Editing a nanobody against N-formylglutamate amidohydrolase

Target, N-formylglutamate amidohydrolase from Burkholderiales (possibly one domain of it): EIDTTMIEGEWPLPVTTDQVVLQKVRLGKGLIWKFTDEGVPIYARQLPAAELLQRIERCWKPYHAAVERAIDGAHARHGYSIHINCHSMPSVAASHATLHPGLVHADFVIGDRDGSTASPALSERICAFLRERGYSVDYNHPYKGVELVRRYGKPAEHRHSIQIEINRKLYMNEQTLDLDQAGYLRLTTDLKVLVEQLMATDPRTL

Starting binder, a 113-residue nanobody: DVQLVESGGGLVQPGGSLRLSCAASESTSRVLYNAWYRQGPGEQRELVAVILASGWTNYADSVKGRFTISRDNAKNMVYLLMSNLRPEDTAVYYCNRNYREPWGQGTQVTVSS

Here is the predicted structure of the unmutated complex.
Amino acid sequence: EIDTTMIEGEWPLPVTTDQVVLQKVRLGKGLIWKFTDEGVPIYARQLPAAELLQRIERCWKPYHAAVERAIDGAHARHGYSIHINCHSMPSVAASHATLHPGLVHADFVIGDRDGSTASPALSERICAFLRERGYSVDYNHPYKGVELVRRYGKPAEHRHSIQIEINRKLYMNEQTLDLDQAGYLRLTTDLKVLVEQLMATDPRTL
Amino acid sequence: DVQLVESGGGLVQPGGSLRLSCAASESTSRVLYNAWYRQGPGEQRELVAVILASGWTNYADSVKGRFTISRDNAKNMVYLLMSNLRPEDTAVYYCNRNYREPWGQGTQVTVSS
Repeated sequence: EIDTTMIEGEWPLPVTTDQVVLQKVRLGKGLIWKFTDEGVPIYARQLPAAELLQRIERCWKPYHAAVERAIDGAHARHGYSIHINCHSMPSVAASHATLHPGLVHADFVIGDRDGSTASPALSERICAFLRERGYSVDYNHPYKGVELVRRYGKPAEHRHSIQIEINRKLYMNEQTLDLDQAGYLRLTTDLKVLVEQLMATDPRTL
Repeated sequence: DVQLVESGGGLVQPGGSLRLSCAASESTSRVLYNAWYRQGPGEQRELVAVILASGWTNYADSVKGRFTISRDNAKNMVYLLMSNLRPEDTAVYYCNRNYREPWGQGTQVTVSS
């Protein structure tokens, strides 16, 4: 149970999705944290600057270095790269969601930030495949892609980055949190086929 | 239209084995995967085994280690080898491929002592 009013005594935290949480120390450019889509704070307390710096060094930097290595390696070997940023979403947007509360989600939302992080032809191929498999698919609505796809998607350089949001109802019961074994097997099969097709696709020829 | 015809079902004792076959009326050249499903009494049809064009396979947890899916593309045939059968494997078994192709009649598997 998390309550945003339960703040440790040193650091009161008036937090919204539009705020950078700072108390005494200005954080460097690029440090952004988020609430969950359900509006639950990720942290029960404000973080001291030293703890935030440690998390940057321990988590953020190694993660991005690994992603950069993978993208750059693929690009060097093939002349292009395809980066898929996978997310899940609830079947219905929470009532306290920042964007589109209560929205009934499609099975998939494909985001390339309106064509700025991947060529539209590649995104259209992904949408078409999923629709052919019988899924409902929305494009750049309600989710266009987070900072990760913006950071790494440079289609003019043949570096494509696409966010795929997967509706949790496809593989789980959202009330009991139990895995839907039949849905999970079907979903993983369809996604495996998609990945194999993308590995065989040169987006420069689309 | 592609027609899929399942065969090889029957009555078998627990612990026994059966080999199901699936014949397709047309070439499988556009097939993304082949799969076996089953439907028990009063239940929804569930996916139990899949094989992709690449040869990658996967199975429902309930049959993993006991069932093996395979295919012979030259003959347009897909097989399901079922071993160590249990009463809960009793169902009508259907093959299918890709999405939304018409279902066949299925083949009944009954596991009973």

The site was a helical surface of the target, including Arg133 and the stretch from Leu185 to Glu196. All complexes here were modeled and all binding outcomes are predictions, with nothing measured. Numbering runs sequentially along each chain and follows no antibody scheme.

At the start, the binder's CDR1 set Leu32 against target Val193, while Tyr33 lay against target Arg133 and hydrogen-bonded to it. In CDR2, Val50 rested on the target's Thr189, Leu52 on Lys192 and Val193, Trp56 on Lys192 and Asn58 on Leu185, and Ser54 hydrogen-bonded to Glu196. Framework Leu47 met target Leu185 and Arg186, and CDR3 Tyr99 leaned on target Arg133. Every edit was made in the binder, on the best design up to that point, which I call the reference.

The predicted effect of Val50→Ala with Ser54→Asp on binding was strongly detrimental. The model could no longer place the binder with confidence. Alanine offered less surface than the valine that had covered target Thr189, and aspartate put a negative charge where serine had hydrogen-bonded to target Glu196. Lost packing and repulsion were both plausible causes, but the pair did not separate them.

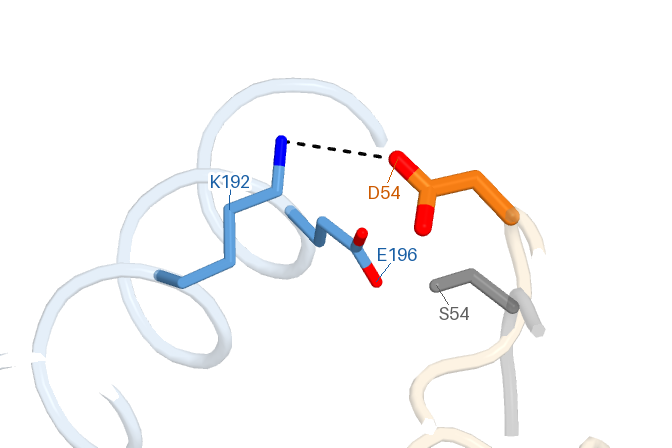
Ser54→Asp near target Lys192 and Glu196, with the old side chain in gray, the new one in orange and target residues in blue. Throughout, dashed lines are the polar contacts of just the one model drawn; the description keeps to bonds found in a majority of the models.

What the Arg30→Asn, Leu52→Tyr variant did to predicted binding, relative to the reference, was reduce it sharply. Again no reliable pose emerged. Arg30 in CDR1 had only grazed target Glu132, whereas Leu52 had been seated against target Lys192 and Val193. I suspected the bulky tyrosine more, though either edit could have contributed.

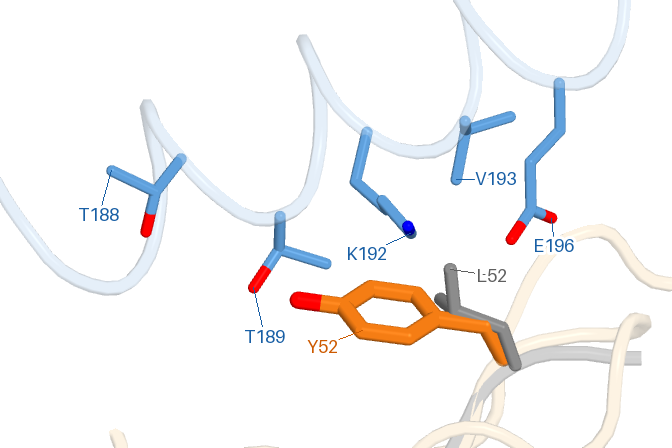
Leu52→Tyr laid onto the earlier pose, with target Thr188, Thr189, Lys192, Val193 and Glu196.

Tyr33→Phe with Asn58→Leu was likely a large improvement. Without its hydroxyl, the ring at 33 gave up the hydrogen bond to target Arg133 and settled on Thr189, which binder Val50 stopped covering. Leu58 kept the contact with target Leu185 and added Thr188, which binder Trp56 now reached too. Both edits made the binder less polar, which probably suited a patch of leucine and threonine methyl groups. Neither could take the credit alone, and both went into the new reference.

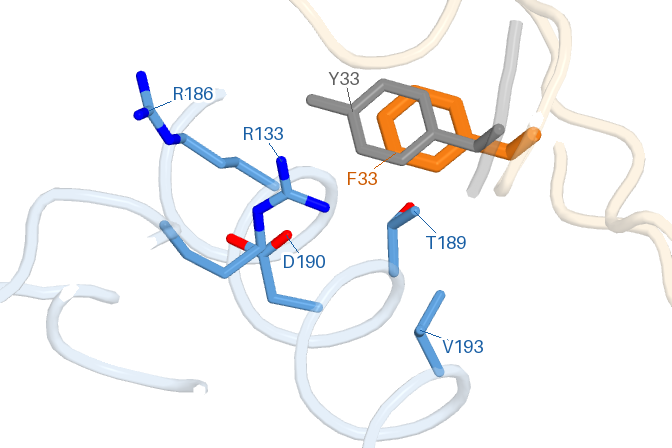
Tyr33→Phe beside target Arg133, Arg186, Thr189, Asp190 and Val193.

For Arg30→Ser with Asn98→Asp, the predicted call was enhanced binding. Arg30 had been brushing target Gln197, and serine made no lasting contact. In CDR3, Asn98 had hardly met target Arg133, but Asp98 hydrogen-bonded to it through the binder's backbone. The pair also made the binder less positive, which may have eased its approach to that arginine, although no salt bridge from Asp98 appeared. Both edits were carried forward.

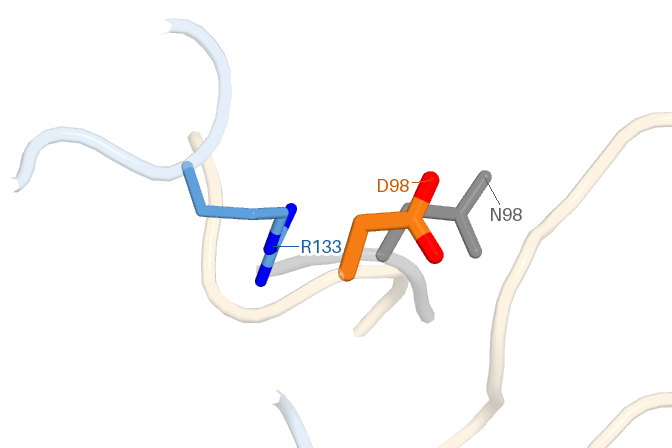
Asn98→Asp next to target Arg133.

With Leu52→Phe, the predicted affinity of the binder for the target fell steeply. The leucine's seat on target Lys192 and Val193 gave way to no trustworthy pose at all. This single edit showed that being hydrophobic was not enough at 52. Presumably the spot fitted a compact, branched side chain better than a flat ring.

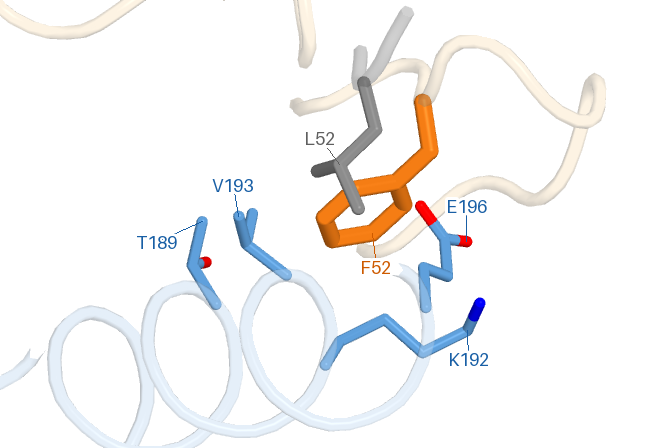
Leu52→Phe among target Thr189, Lys192, Val193 and Glu196.

The computed effect of Leu52→His with Leu58→Val was severely detrimental. The binder's position became uncertain. Histidine brought a polar ring to the spot on target Lys192 and Val193, while the shorter valine may have struggled to reach target Leu185 and Thr188. Two packing positions in CDR2 had changed at once, so the blame could not be divided.

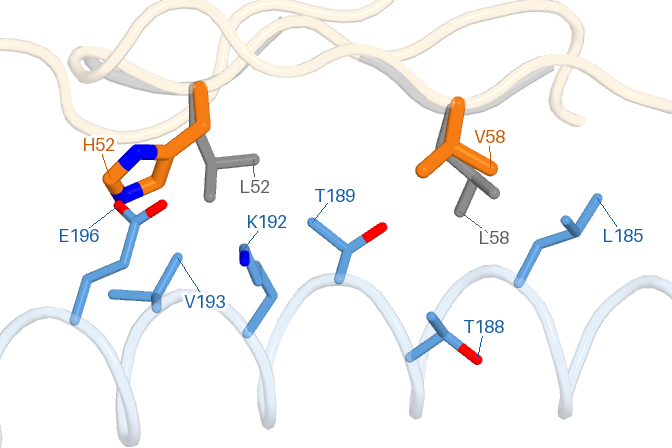
Leu52→His and Leu58→Val laid onto the earlier pose, with target Leu185, Thr188, Thr189, Lys192, Val193 and Glu196.

The Asp98→Asn, Arg100→Asn variant reduced predicted binding relative to the reference. Neither asparagine held on to the target. Removing Arg100 relieved a close approach of like charges with target Arg133, but the backbone hydrogen bond from 98 to that residue vanished, as did packing on it by binder Leu32 and Phe33. Binder Tyr99 moved onto Arg133 and switched its hydrogen bond from target Thr189 to Asp190, and framework Asp61 bonded to target Gln181. These new contacts apparently did not make up for the losses.

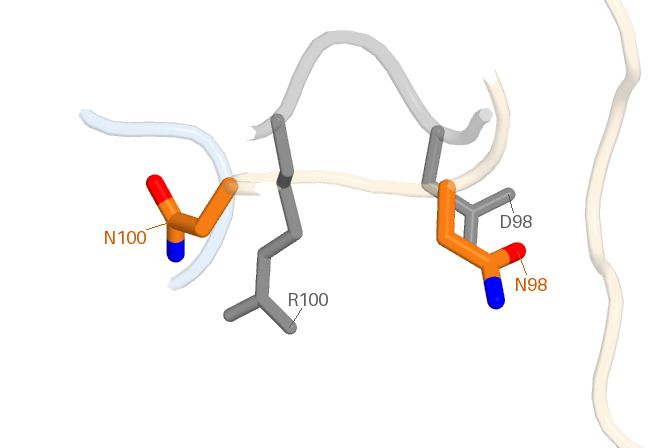
Arg100→Asn and Asp98→Asn, with the old binder laid onto the new pose and no target residue close enough to draw.

Tyr99→Phe was likely an improvement. In the reference, the tyrosine had lain against target Arg186 and Thr189 and hydrogen-bonded to the threonine. Phenylalanine kept the packing without that bond, and neighboring binder Arg100 gained a hydrogen bond to the backbone of target Glu132. I inferred that the ring was the useful part, and that the hydroxyl either cost more to bury than it returned or held the loop in a poorer position. Phe99 joined the reference.

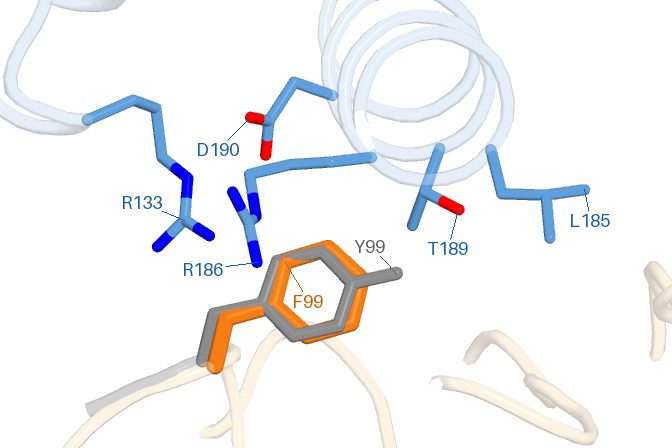
Tyr99→Phe with target Arg133, Leu185, Arg186, Thr189 and Asp190.

The predicted call on Trp56→Asp with Asp98→Lys was much weaker binding. The tryptophan had covered target Thr188 and Lys192, whereas aspartate sat near the like charge of target Glu196. Lys98 only skimmed target Arg133, itself positive, and lost the backbone hydrogen bond. Binder Leu32 came off Arg133, and Phe33 and Leu52 came off target Val193. New packing by Val50 and Leu58 on target Thr189 and by Leu52 on Glu196 evidently did not compensate. Each edit had brought a charge toward its own kind, so either could have hurt.

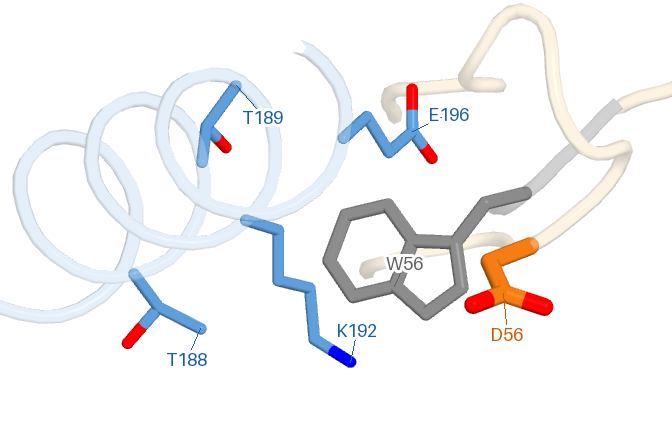
Trp56→Asp near target Thr188, Thr189, Lys192 and Glu196.

With Leu58→Arg and Asp98→Asn, modeled affinity dropped a long way. Arg58 still lay on target Leu185, but traded packing on Thr188 for a hydrogen bond to it, and Asn98 kept the backbone bond to target Arg133. Binder Trp56 lost its hold on Thr188, and Asp61 lost a backbone hydrogen bond to target Gln181. Uncovering Thr188 may have mattered, as may the loss of negative charge at 98.

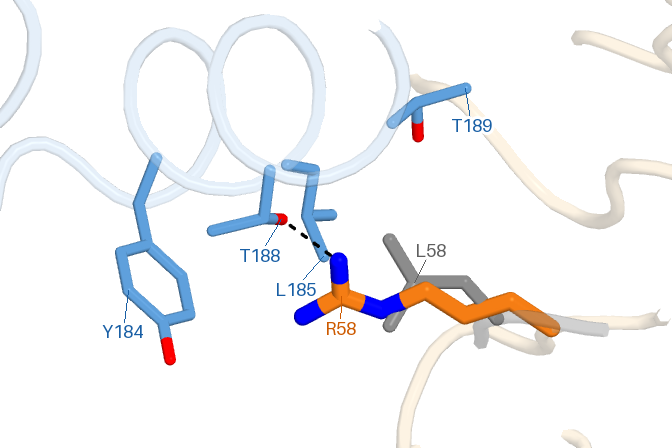
Leu58→Arg beside target Tyr184, Leu185, Thr188 and Thr189.

The predicted effect of Asp98→Trp was highly unfavorable. Aspartate had supported the backbone hydrogen bond to target Arg133, and with tryptophan there was no dependable pose to inspect. This edit alone removed a charge and added a great deal of bulk, either of which might have unsettled CDR3.

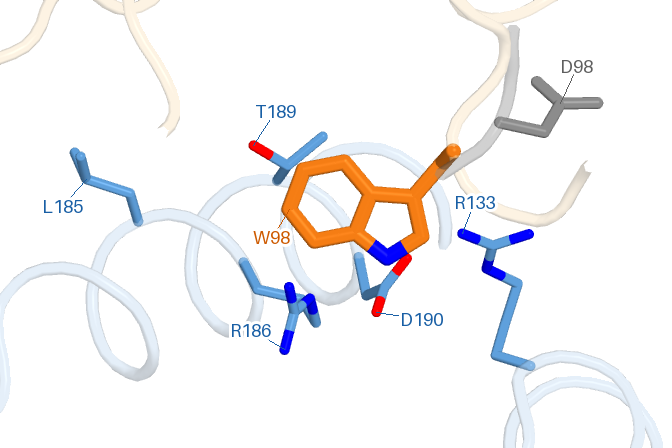
Asp98→Trp laid onto the earlier pose, with target Arg133, Leu185, Arg186, Thr189 and Asp190.

What Leu58→Trp with Asp98→Asn did to computed binding was cut it heavily. Trp58 stayed on target Leu185 but missed Thr188, while Asn98 retained the backbone bond to target Arg133. As with arginine at 58, binder Trp56 left Thr188 and Asp61 let go of target Gln181. That repetition suggested a large residue at 58 displaced its neighbors, though both variants also carried Asn98.

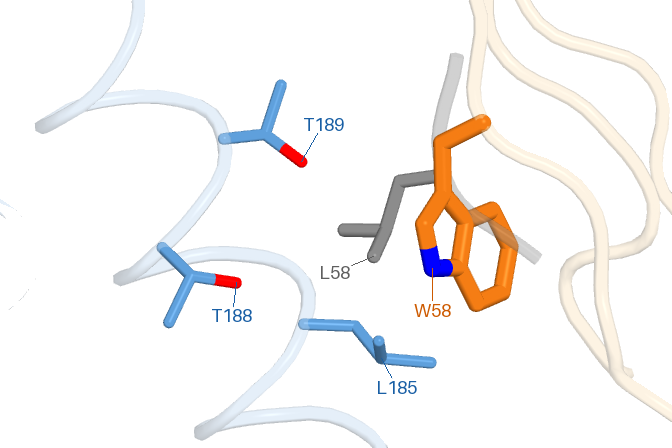
Leu58→Trp with target Leu185, Thr188 and Thr189.

Ser54→Gly with Leu58→Arg was likely a major setback. The model found no convincing placement. Glycine removed the hydroxyl that had bonded to target Glu196 and may have loosened CDR2, while arginine replaced the leucine on target Leu185 and Thr188. Arg58 had now fared badly with Asp98 intact too, though still not as a lone edit.

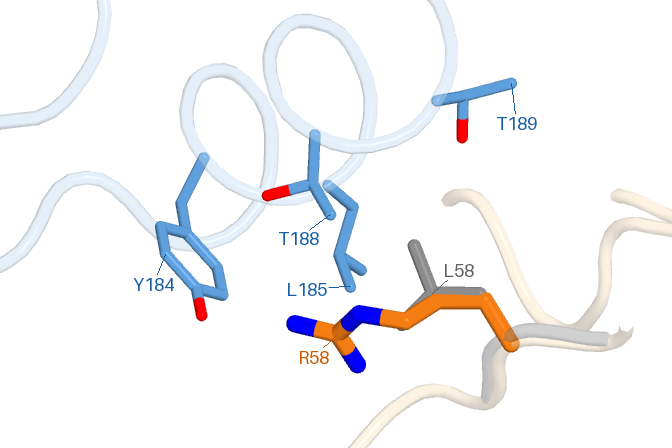
Leu58→Arg laid onto the earlier pose, near target Tyr184, Leu185, Thr188 and Thr189.

For Leu52→Trp, the prediction was greatly reduced binding. The complex could not be modeled confidently once the leucine on target Lys192 and Val193 was gone. Like phenylalanine, tryptophan was tested alone, which strengthened the inference that this position demanded a particular shape and had no use for extra hydrophobic area.

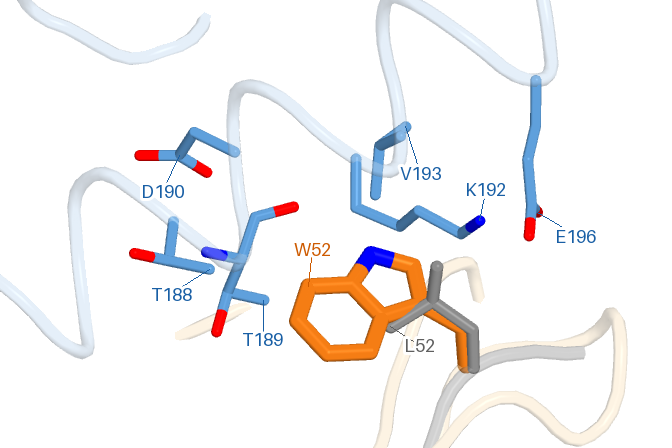
Leu52→Trp laid onto the earlier pose, with target Thr188, Thr189, Asp190, Lys192, Val193 and Glu196.

With Asp98→Pro and Arg100→Glu, expected affinity fell sharply. No credible pose remained. Proline lacks an amide hydrogen and restricts the backbone, at the very position whose backbone had bonded to target Arg133. Arg100, despite its nearness to Arg133, had been making a salt bridge and a backbone-directed hydrogen bond to target Glu132. Glutamate there might have suited Arg133, but would probably have repelled Glu132.

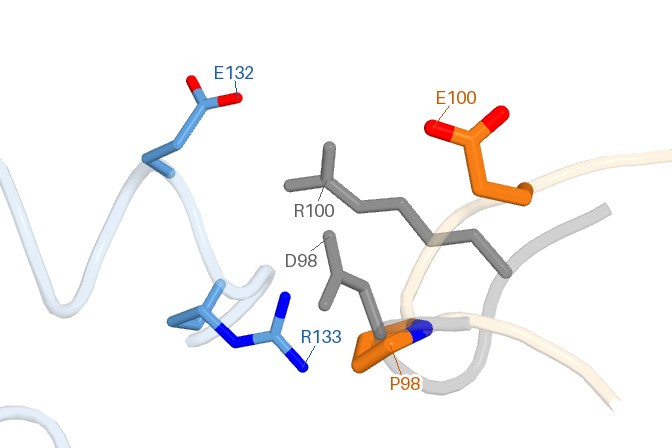
Arg100→Glu and Asp98→Pro laid onto the earlier pose, beside target Glu132 and Arg133.

The modeled effect of Phe33→Leu with Trp56→Leu was very detrimental. Phe33 had by then spanned target Arg133, Thr189 and Val193, while leucine made only glancing contact with the first two. Leu56 kept target Lys192 but not Thr188. Binder Leu58 also shifted from Thr188 to Lys192, and Asp61 lost its bond to target Gln181. Binder Leu47 picked up target Arg186 and Val50 picked up Thr189, yet the smaller side chains seemed to cover the site less well.

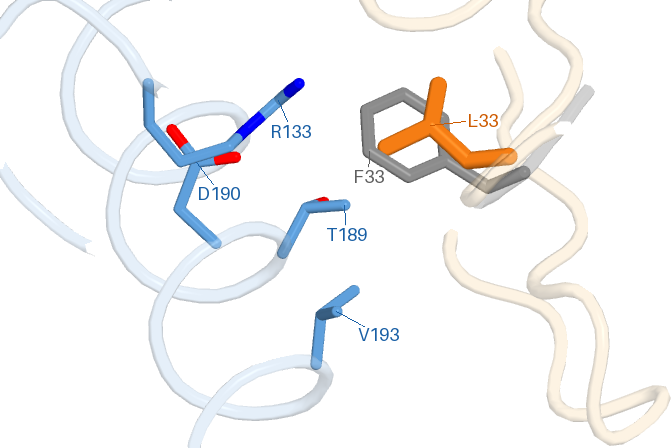
Phe33→Leu, from the variant with Trp56→Leu, among target Arg133, Thr189, Asp190 and Val193.

What Phe33→Leu with Tyr59→Phe did to predicted binding was essentially nothing. Leu33 again only skimmed target Arg133 and Thr189, and CDR2 position 59 just brushed target Leu185 with either ring. The contacts did not explain why losing the Phe33 packing cost so little. The comparison pointed to Trp56→Leu as the main problem in the preceding variant, unless Phe59 was masking a loss here. The reference stayed unchanged.

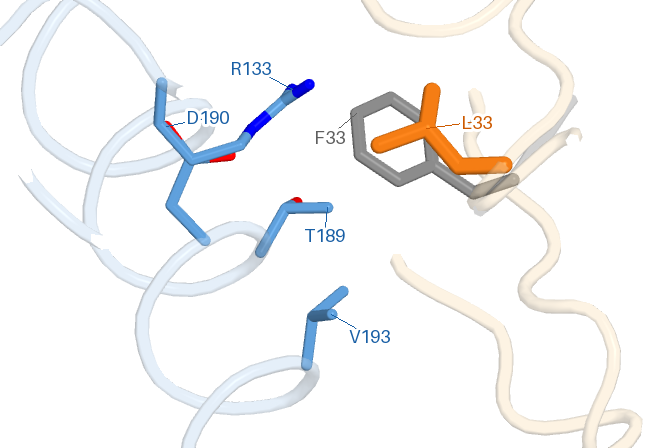
Phe33→Leu, from the variant with Tyr59→Phe, near target Arg133, Thr189, Asp190 and Val193.

Leu52→Met with Phe99→Val was likely a serious setback. The binder again lacked a well-defined pose. Methionine is about the size of leucine but unbranched and more flexible, so it may have fitted target Lys192 and Val193 less well. Valine probably could not replace the ring lying across target Arg186 and Thr189. Either could have accounted for the result.

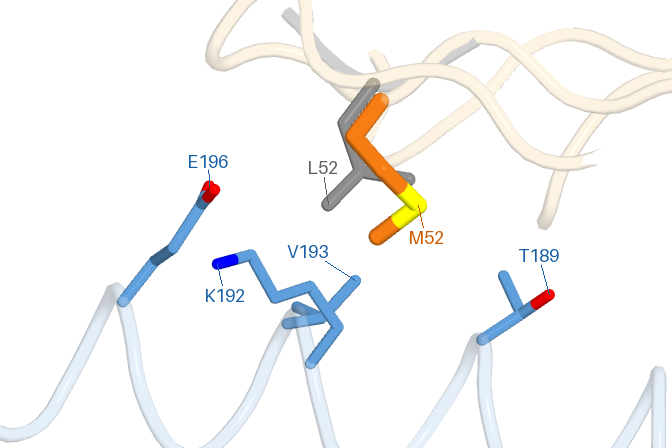
Leu52→Met laid onto the earlier pose, with target Thr189, Lys192, Val193 and Glu196.

The best design overall was the reference reached with Tyr99→Phe, which also carried Arg30→Ser, Tyr33→Phe, Asn58→Leu and Asn98→Asp. It was predicted to bind far better than the start, with a confidently modeled interface.

Its sequence: DVQLVESGGGLVQPGGSLRLSCAASESTSSVLFNAWYRQGPGEQRELVAVILASGWTLYADSVKGRFTISRDNAKNMVYLLMSNLRPEDTAVYYCNRDFREPWGQGTQVTVSS

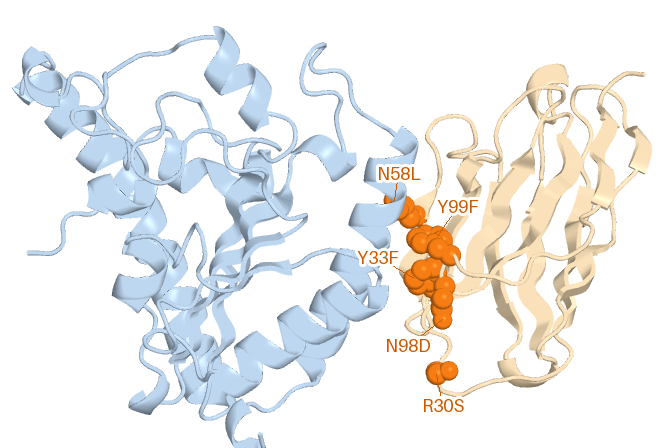
The whole final complex, with the target in pale blue, the binder in pale orange and side chains that differ from the start as orange spheres.

For this target, the predictions favored a well-fitted nonpolar cover over its Leu185, Thr188, Thr189, Lys192 and Val193. On the binder, that meant leucine at 52, where every replacement fared badly, along with tryptophan at 56 and leucine at 58 sharing target Thr188, and Leu32 and Leu47 in support. Phenylalanine was preferred to tyrosine at 99. It also served at 33, although leucine was tolerated there in one pairing.

Around that core, the predictions favored binder Ser54 toward target Glu196, Asp98 beside target Arg133 and Arg100 toward target Glu132, with the backbone of Asp61 reaching target Gln181. They argued most directly against aromatic rings at 52 and tryptophan at 98. On the weaker evidence of paired edits, they also disfavored acidic residues at 54 or 56, a smaller side chain at 56 or 99, arginine or tryptophan at 58, and lysine or proline at 98.